The binder covers a stretch of β-sheet, with its flanking loops and helices, on ribosomal protein S18-alanine N-acetyltransferase from Varibaculum. This surface is rich in glutamates, interspersed with leucines, aromatic rings and a few arginines.

Target sequence: MSSCVSLSLEDVPALLALEKACFGGEAFTDTQLRQLLSARYGLAMGIWEDSLLVGAALLEVLVPESELHSLAVLPGKRRRGLGAALLKSALSAARKRGATEMFLEVRRSNQAAIALYERAGFAALSVRRGYYSHPREDALVMRKRLASPSPGPIGVEITSP

Starting minibinder, 63 residues: MPSPKGPYFRATADDGTVYEIPPPEGDLEALRALFRRYFPSSEETVRHFRDYRRYFGLLSRPR

This is the structural model for those sequences.
Amino acid sequence: MSSCVSLSLEDVPALLALEKACFGGEAFTDTQLRQLLSARYGLAMGIWEDSLLVGAALLEVLVPESELHSLAVLPGKRRRGLGAALLKSALSAARKRGATEMFLEVRRSNQAAIALYERAGFAALSVRRGYYSHPREDALVMRKRLASPSPGPIGVEITSP
Amino acid sequence: MPSPKGPYFRATADDGTVYEIPPPEGDLEALRALFRRYFPSSEETVRHFRDYRRYFGLLSRPR
Repeated sequence: MSSCVSLSLEDVPALLALEKACFGGEAFTDTQLRQLLSARYGLAMGIWEDSLLVGAALLEVLVPESELHSLAVLPGKRRRGLGAALLKSALSAARKRGATEMFLEVRRSNQAAIALYERAGFAALSVRRGYYSHPREDALVMRKRLASPSPGPIGVEITSP
Repeated sequence: MPSPKGPYFRATADDGTVYEIPPPEGDLEALRALFRRYFPSSEETVRHFRDYRRYFGLLSRPR
């Protein structure tokens, strides 16, 4: 089982390389990645194979909402459940911080990503026309409602009116 | 539509109210709280906040 670990500013070079490999001209910039990881509400989770970052999830948690900004897996590492593992880790991190919803936007043509999000319990919410460029394309907005945060360590079951 | 006078971001709430919001001067958490007051639903808040960031070239994803 691949383990997801938190990423930090030291990992920005690896994140940038992964972003470029997965998104090309739409990749986040060095500045944007550093801005995200410097913010208290910014999070990144990654999966490493040896010294190679093979996948990552980038999110913001601004309670009660959270937003998934990126879910990336190297093309040669896909179809091994890494995307699902990263997404599960991102959802767990958002929930622990008190988020009750997660939002994302995805190119309507990205059937693989949409299917992954649907399997994780995201539902289509709306369409944003002409949202993407190069090429121009609509975005599908998706949302997952999250369970309430855990109330803390579970003690002895003591039920009394 | 962006404001025709200067760099303010302009957003219309679902109830028709129009807000003009200046460029960011501080922590995005405080700004998000302002958006939550302007836009009653989480969907509206997130949508307009993303548009705001895109308008000012902040944590913008698409090009």

The binder meets the target through two helices and a C-terminal loop. All structures and binding effects here are computed, so they are plausible estimates rather than measurements. Each trial applies swaps to the parent, the best design so far. Residues belong to the binder unless identified as the target's.

## Trial 1

V46I/R47Y scores below the parent. In helix 2, I46 lies against target E65, E67 and F103, as valine does. Y47 stays against target R128 and adds a backbone hydrogen bond to it, but helix 1 loses contacts with target Y41 and V63, which may outweigh that gain.

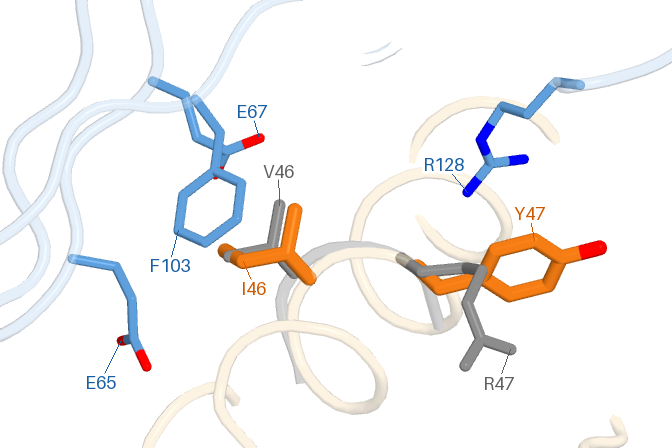
V46I/R47Y, with old side chains in gray, new ones in orange, and target E65, E67, F103 and R128 in blue. Each close-up shows one of several predicted models, with close polar atoms joined by dashes; some don't hold up in repeat predictions, and the text doesn't count them.

## Trial 2

R63E leaves predicted binding essentially unchanged, and the parent stays. The terminal residue gives up a backbone hydrogen bond to target S133 and only grazes that loop, while R50 gains a hydrogen bond to target H69. Tolerance of a charge reversal suggests that the side chain contributes little in this pose.

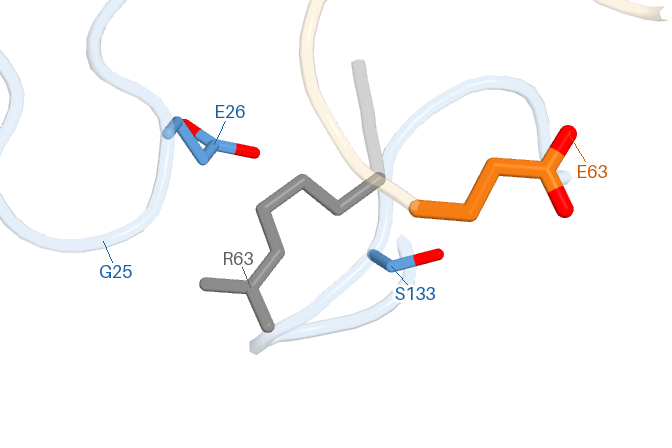
R63E with target G25, E26 and S133.

## Trial 3

R32Y improves predicted binding and is carried forward. The helix 1 arginine rests on target L62 and forms salt bridges with target E65 and E67. Tyrosine covers target L62 and E65 and hydrogen-bonds to the latter, while F49 also reaches target L62. A ring with a hydroxyl plausibly suits this boundary between nonpolar and acidic surface.

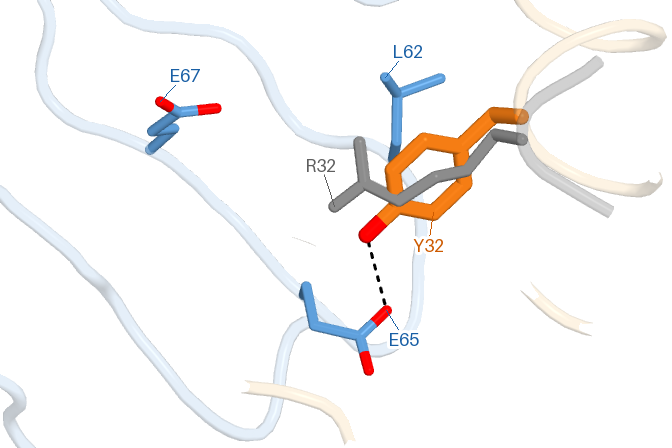
R32Y with target L62, E65 and E67.

## Trial 4

Y32W/R54V/R63L is a poorer predicted binder. Tryptophan keeps the packing of tyrosine but not its hydrogen bond to target E65. The short V54 loses arginine's hold on target Y131, and position 63 makes only glancing contact before and after. L59 and R61 also lose packing, so several causes are possible.

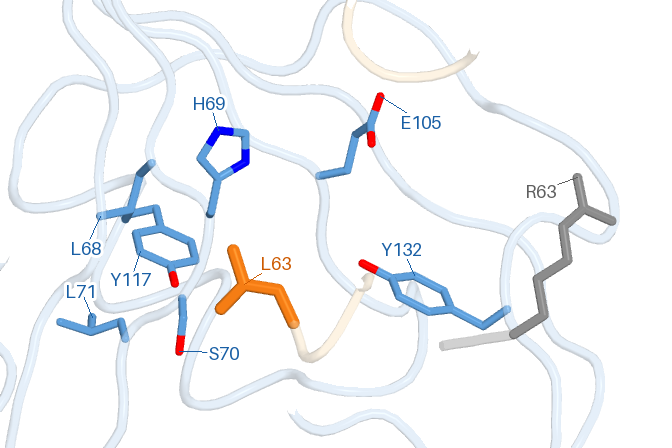
R63L, with the old binder laid onto the new pose, and target residues including H69, L71 and Y132.

## Trial 5

S42N/D51E/S60N scores far below the parent. In the parent, S42 hydrogen-bonds to target E65, D51 pairs with target R128, and the S60 backbone bonds to target Q32. All three side chains grow, but the variant cannot be placed reliably, so its contacts offer no explanation.

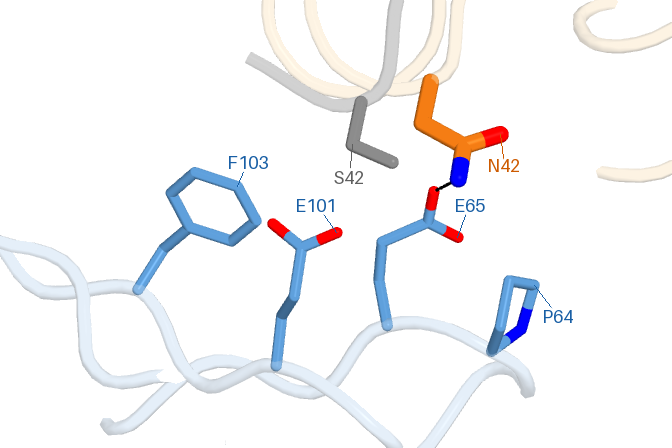
S42N with target P64, E65, E101 and F103.

## Trial 6

F49Y/R53Q/L59F is superior by the score and becomes the parent. Y49 keeps a ring against target L62, and Q53 replaces salt bridges to target E60 and E67 with a hydrogen bond to the former. In the loop, F59 retains target Q32, L36 and H69 but leaves target F28 and E60. These contacts do not explain the gain, and no single swap can be credited.

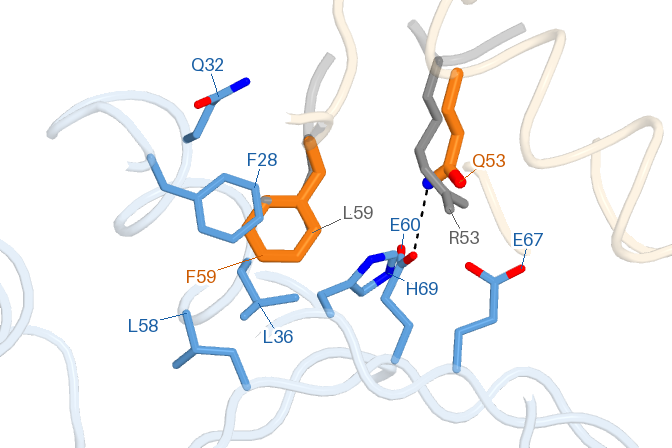
L59F and R53Q with target residues including Q32, L36, E60, E67 and H69.

## Trial 7

With E43R/F59N/R61K, predicted binding is greatly reduced. No dependable pose emerges. The swaps reverse a charge beside target L125, remove the ring lying on target L36 and H69, and replace an arginine that engages target E19, F23, E26, F28 and S70. Lysine may be unable to sustain that network, though any of the swaps could be responsible.

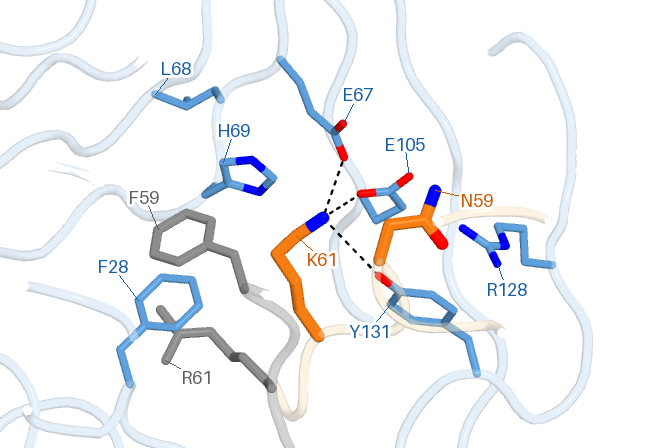
R61K and F59N with target residues including F28, E67, H69 and E105.

## Trial 8

L28N/Y49F/R54K is inferior by the score. N28 adds a hydrogen bond to target Y41, and F49 still rests on target L62. K54 stays against target Y131 but lacks arginine's hydrogen bond to its backbone. That loss may contribute, as may diminished packing by E29 and V46.

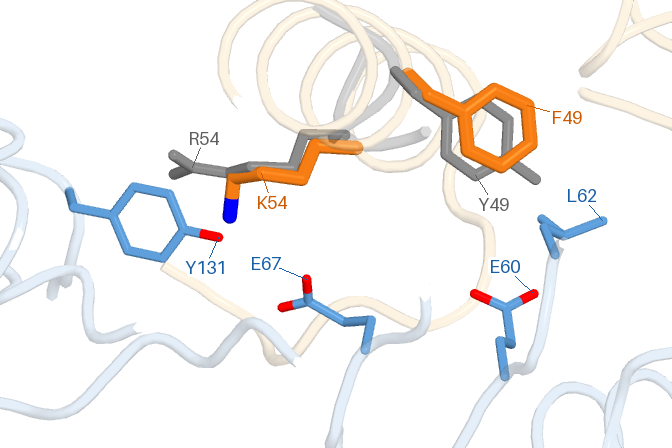
Y49F and R54K with target E60, L62, E67 and Y131.

## Trial 9

F59L/S60T scores about level with the parent and is not kept. Leucine retains target L36 and H69 while trading target Q32 for target E60. Threonine preserves serine's backbone hydrogen bond to target Q32, consistent with a conservative change to the loop.

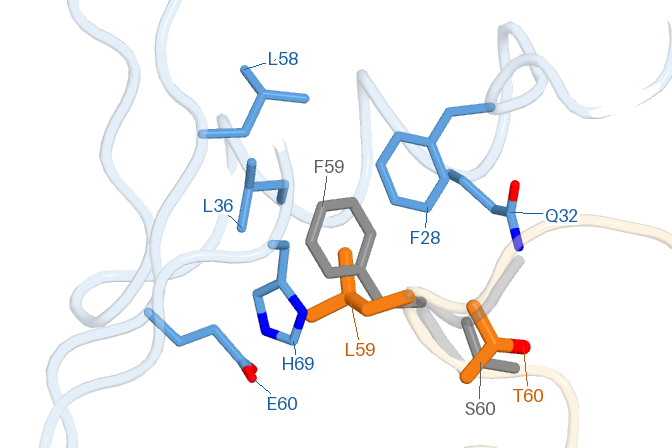
F59L/S60T with target residues including Q32, L36, E60 and H69.

## Trial 10

E29G/Y32N/D51F gives a much poorer predicted binder. Its placement is too uncertain to interpret. The swaps remove the helix 1 side chains that cover target L62, along with the charge that pairs with target R128. Glycine may also destabilize the helix.

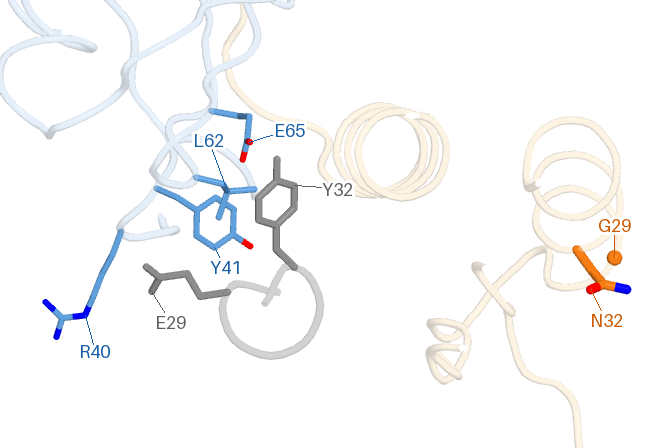
E29G and Y32N, laid onto the parent's pose, with target R40, Y41, L62 and E65.

## Trial 11

E29Y/Q53K/P62Y reduces predicted binding. Y29 adds packing against target R40, K53 forms salt bridges with target E60 and E67 in place of glutamine's hydrogen bond, and position 62 moves from target E26 to target Y131. The apparently richer contacts do not account for the decline.

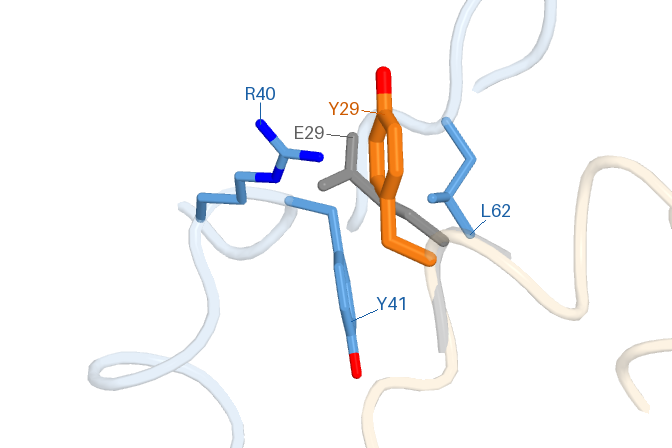
E29Y with target R40, Y41 and L62.

## Trial 12

D51E alone scores far below the parent. Aspartate forms a salt bridge with target R128, whereas the glutamate variant has no reliable pose. Because the charge is conserved, side-chain length or geometry probably matters. This swap could also be enough to explain trial 5.

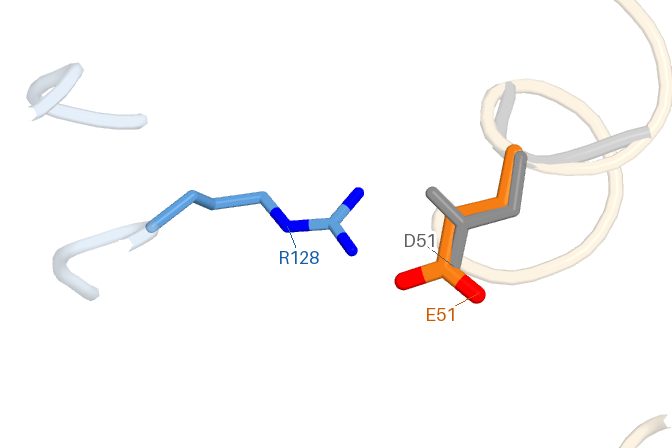
D51E, laid onto the parent's pose, with target R128.

## Trial 13

S60P is inferior to the parent by the score. Proline, which has no backbone NH, lies against target F28, and serine's backbone hydrogen bond to target Q32 disappears. The adjacent R61 also lets go of target E19, F23 and F28, suggesting that the new packing does not repay the disturbance to the loop.

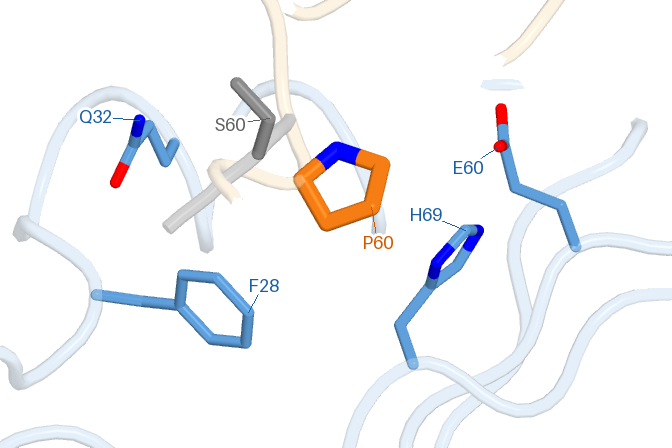
S60P with target F28, Q32, E60 and H69.

## Trial 14

F59L/S60P is a better predicted binder and becomes the parent. P60 settles on target A27 and F28. L59 leaves target L36, lies against target F28 and H69, and takes over the backbone hydrogen bond to target Q32. R54 exchanges its bond to the target Y131 backbone for a salt bridge with target E105, and P62 meets target Y131.

Only F59L separates this variant from trial 13, yet it brings no gain alongside threonine in trial 9. The swaps appear to cooperate, perhaps because the smaller leucine fits a loop constrained by proline.

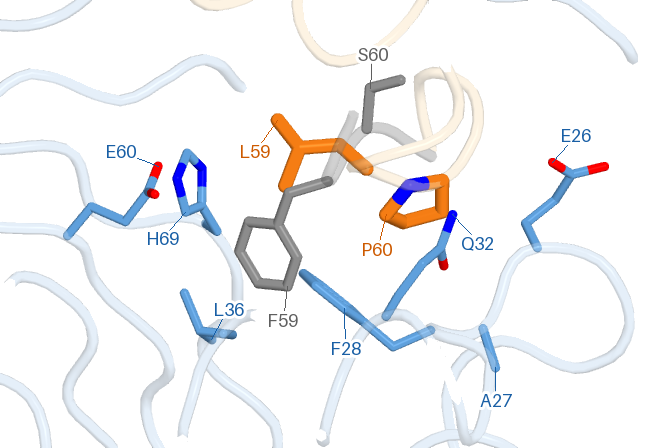
F59L/S60P with target residues including A27, F28, Q32, L36 and H69.

## Trial 15

Predicted binding is reduced with P60V. Valine only skims the target near F28, where proline sits closely. L59 loses its backbone bond to target Q32, R54 its salt bridge, and P62 its contact with target Y131. Proline's shape therefore seems to matter beyond its nonpolar character.

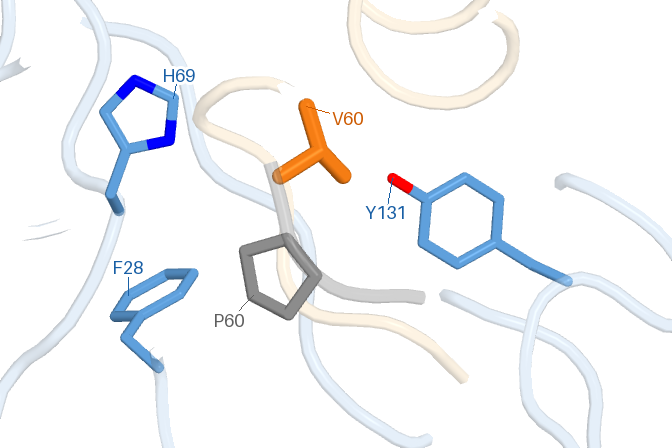
P60V, with the old binder laid onto the new pose, and target F28, H69 and Y131.

## Trial 16

D27L/P60R is far inferior by the score. D27 only brushes target Y41, and L27 finds no lasting partner. R60 makes a backbone hydrogen bond to target Q32 in place of proline's packing. The pose shifts, and the R54, L59 and P62 contacts lost in trial 15 disappear again. This points toward the removal of proline, although D27L may contribute.

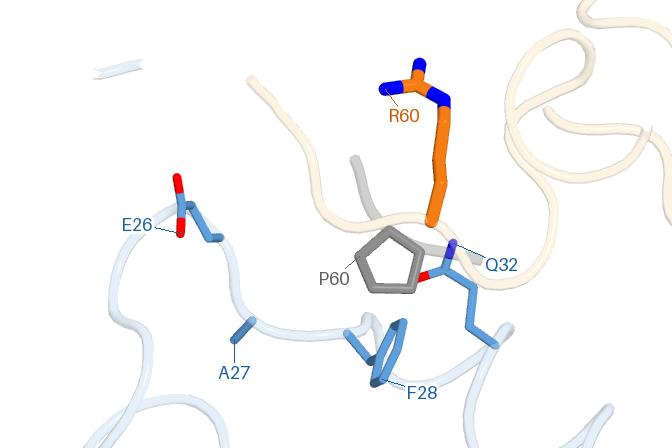
P60R with target E26, A27, F28 and Q32.

## The resulting design

The best design comes from trial 14 and scores far above the start. It carries R32Y/F49Y/R53Q/S60P, with position 59 back at leucine, and its interface is predicted with confidence.

Final sequence: MPSPKGPYFRATADDGTVYEIPPPEGDLEALYALFRRYFPSSEETVRHYRDYQRYFGLLPRPR

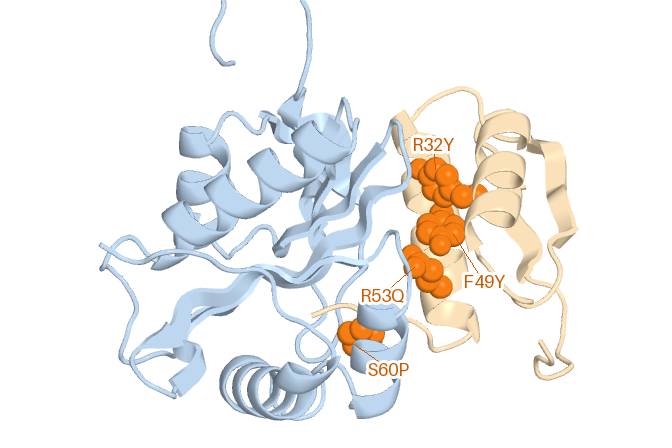
The final complex, with the target in pale blue, the binder in pale orange, and side chains that differ from the start as orange spheres.

In helix 1, the predictions favor tyrosine at 32, covering target L62 and hydrogen-bonding to target E65. In helix 2, they favor the short aspartate at 51 opposite target R128. They also lean toward Y49, neutral Q53 and R54, though only on the evidence of combined swaps. R36 and R50 pair with the sheet's glutamates but are untested.

In the loop, the predictions favor L59 and P60 together against target A27, F28 and H69. In this arrangement R63 occupies the site around target E19 and F23 earlier held by R61, so its tolerance in trial 2 may no longer apply.

The predictions argue against glutamate at 51, proline at 60 beside F59, and valine in place of proline beside L59. They also give no reason to assume that additional salt bridges improve a design, even on this acidic surface.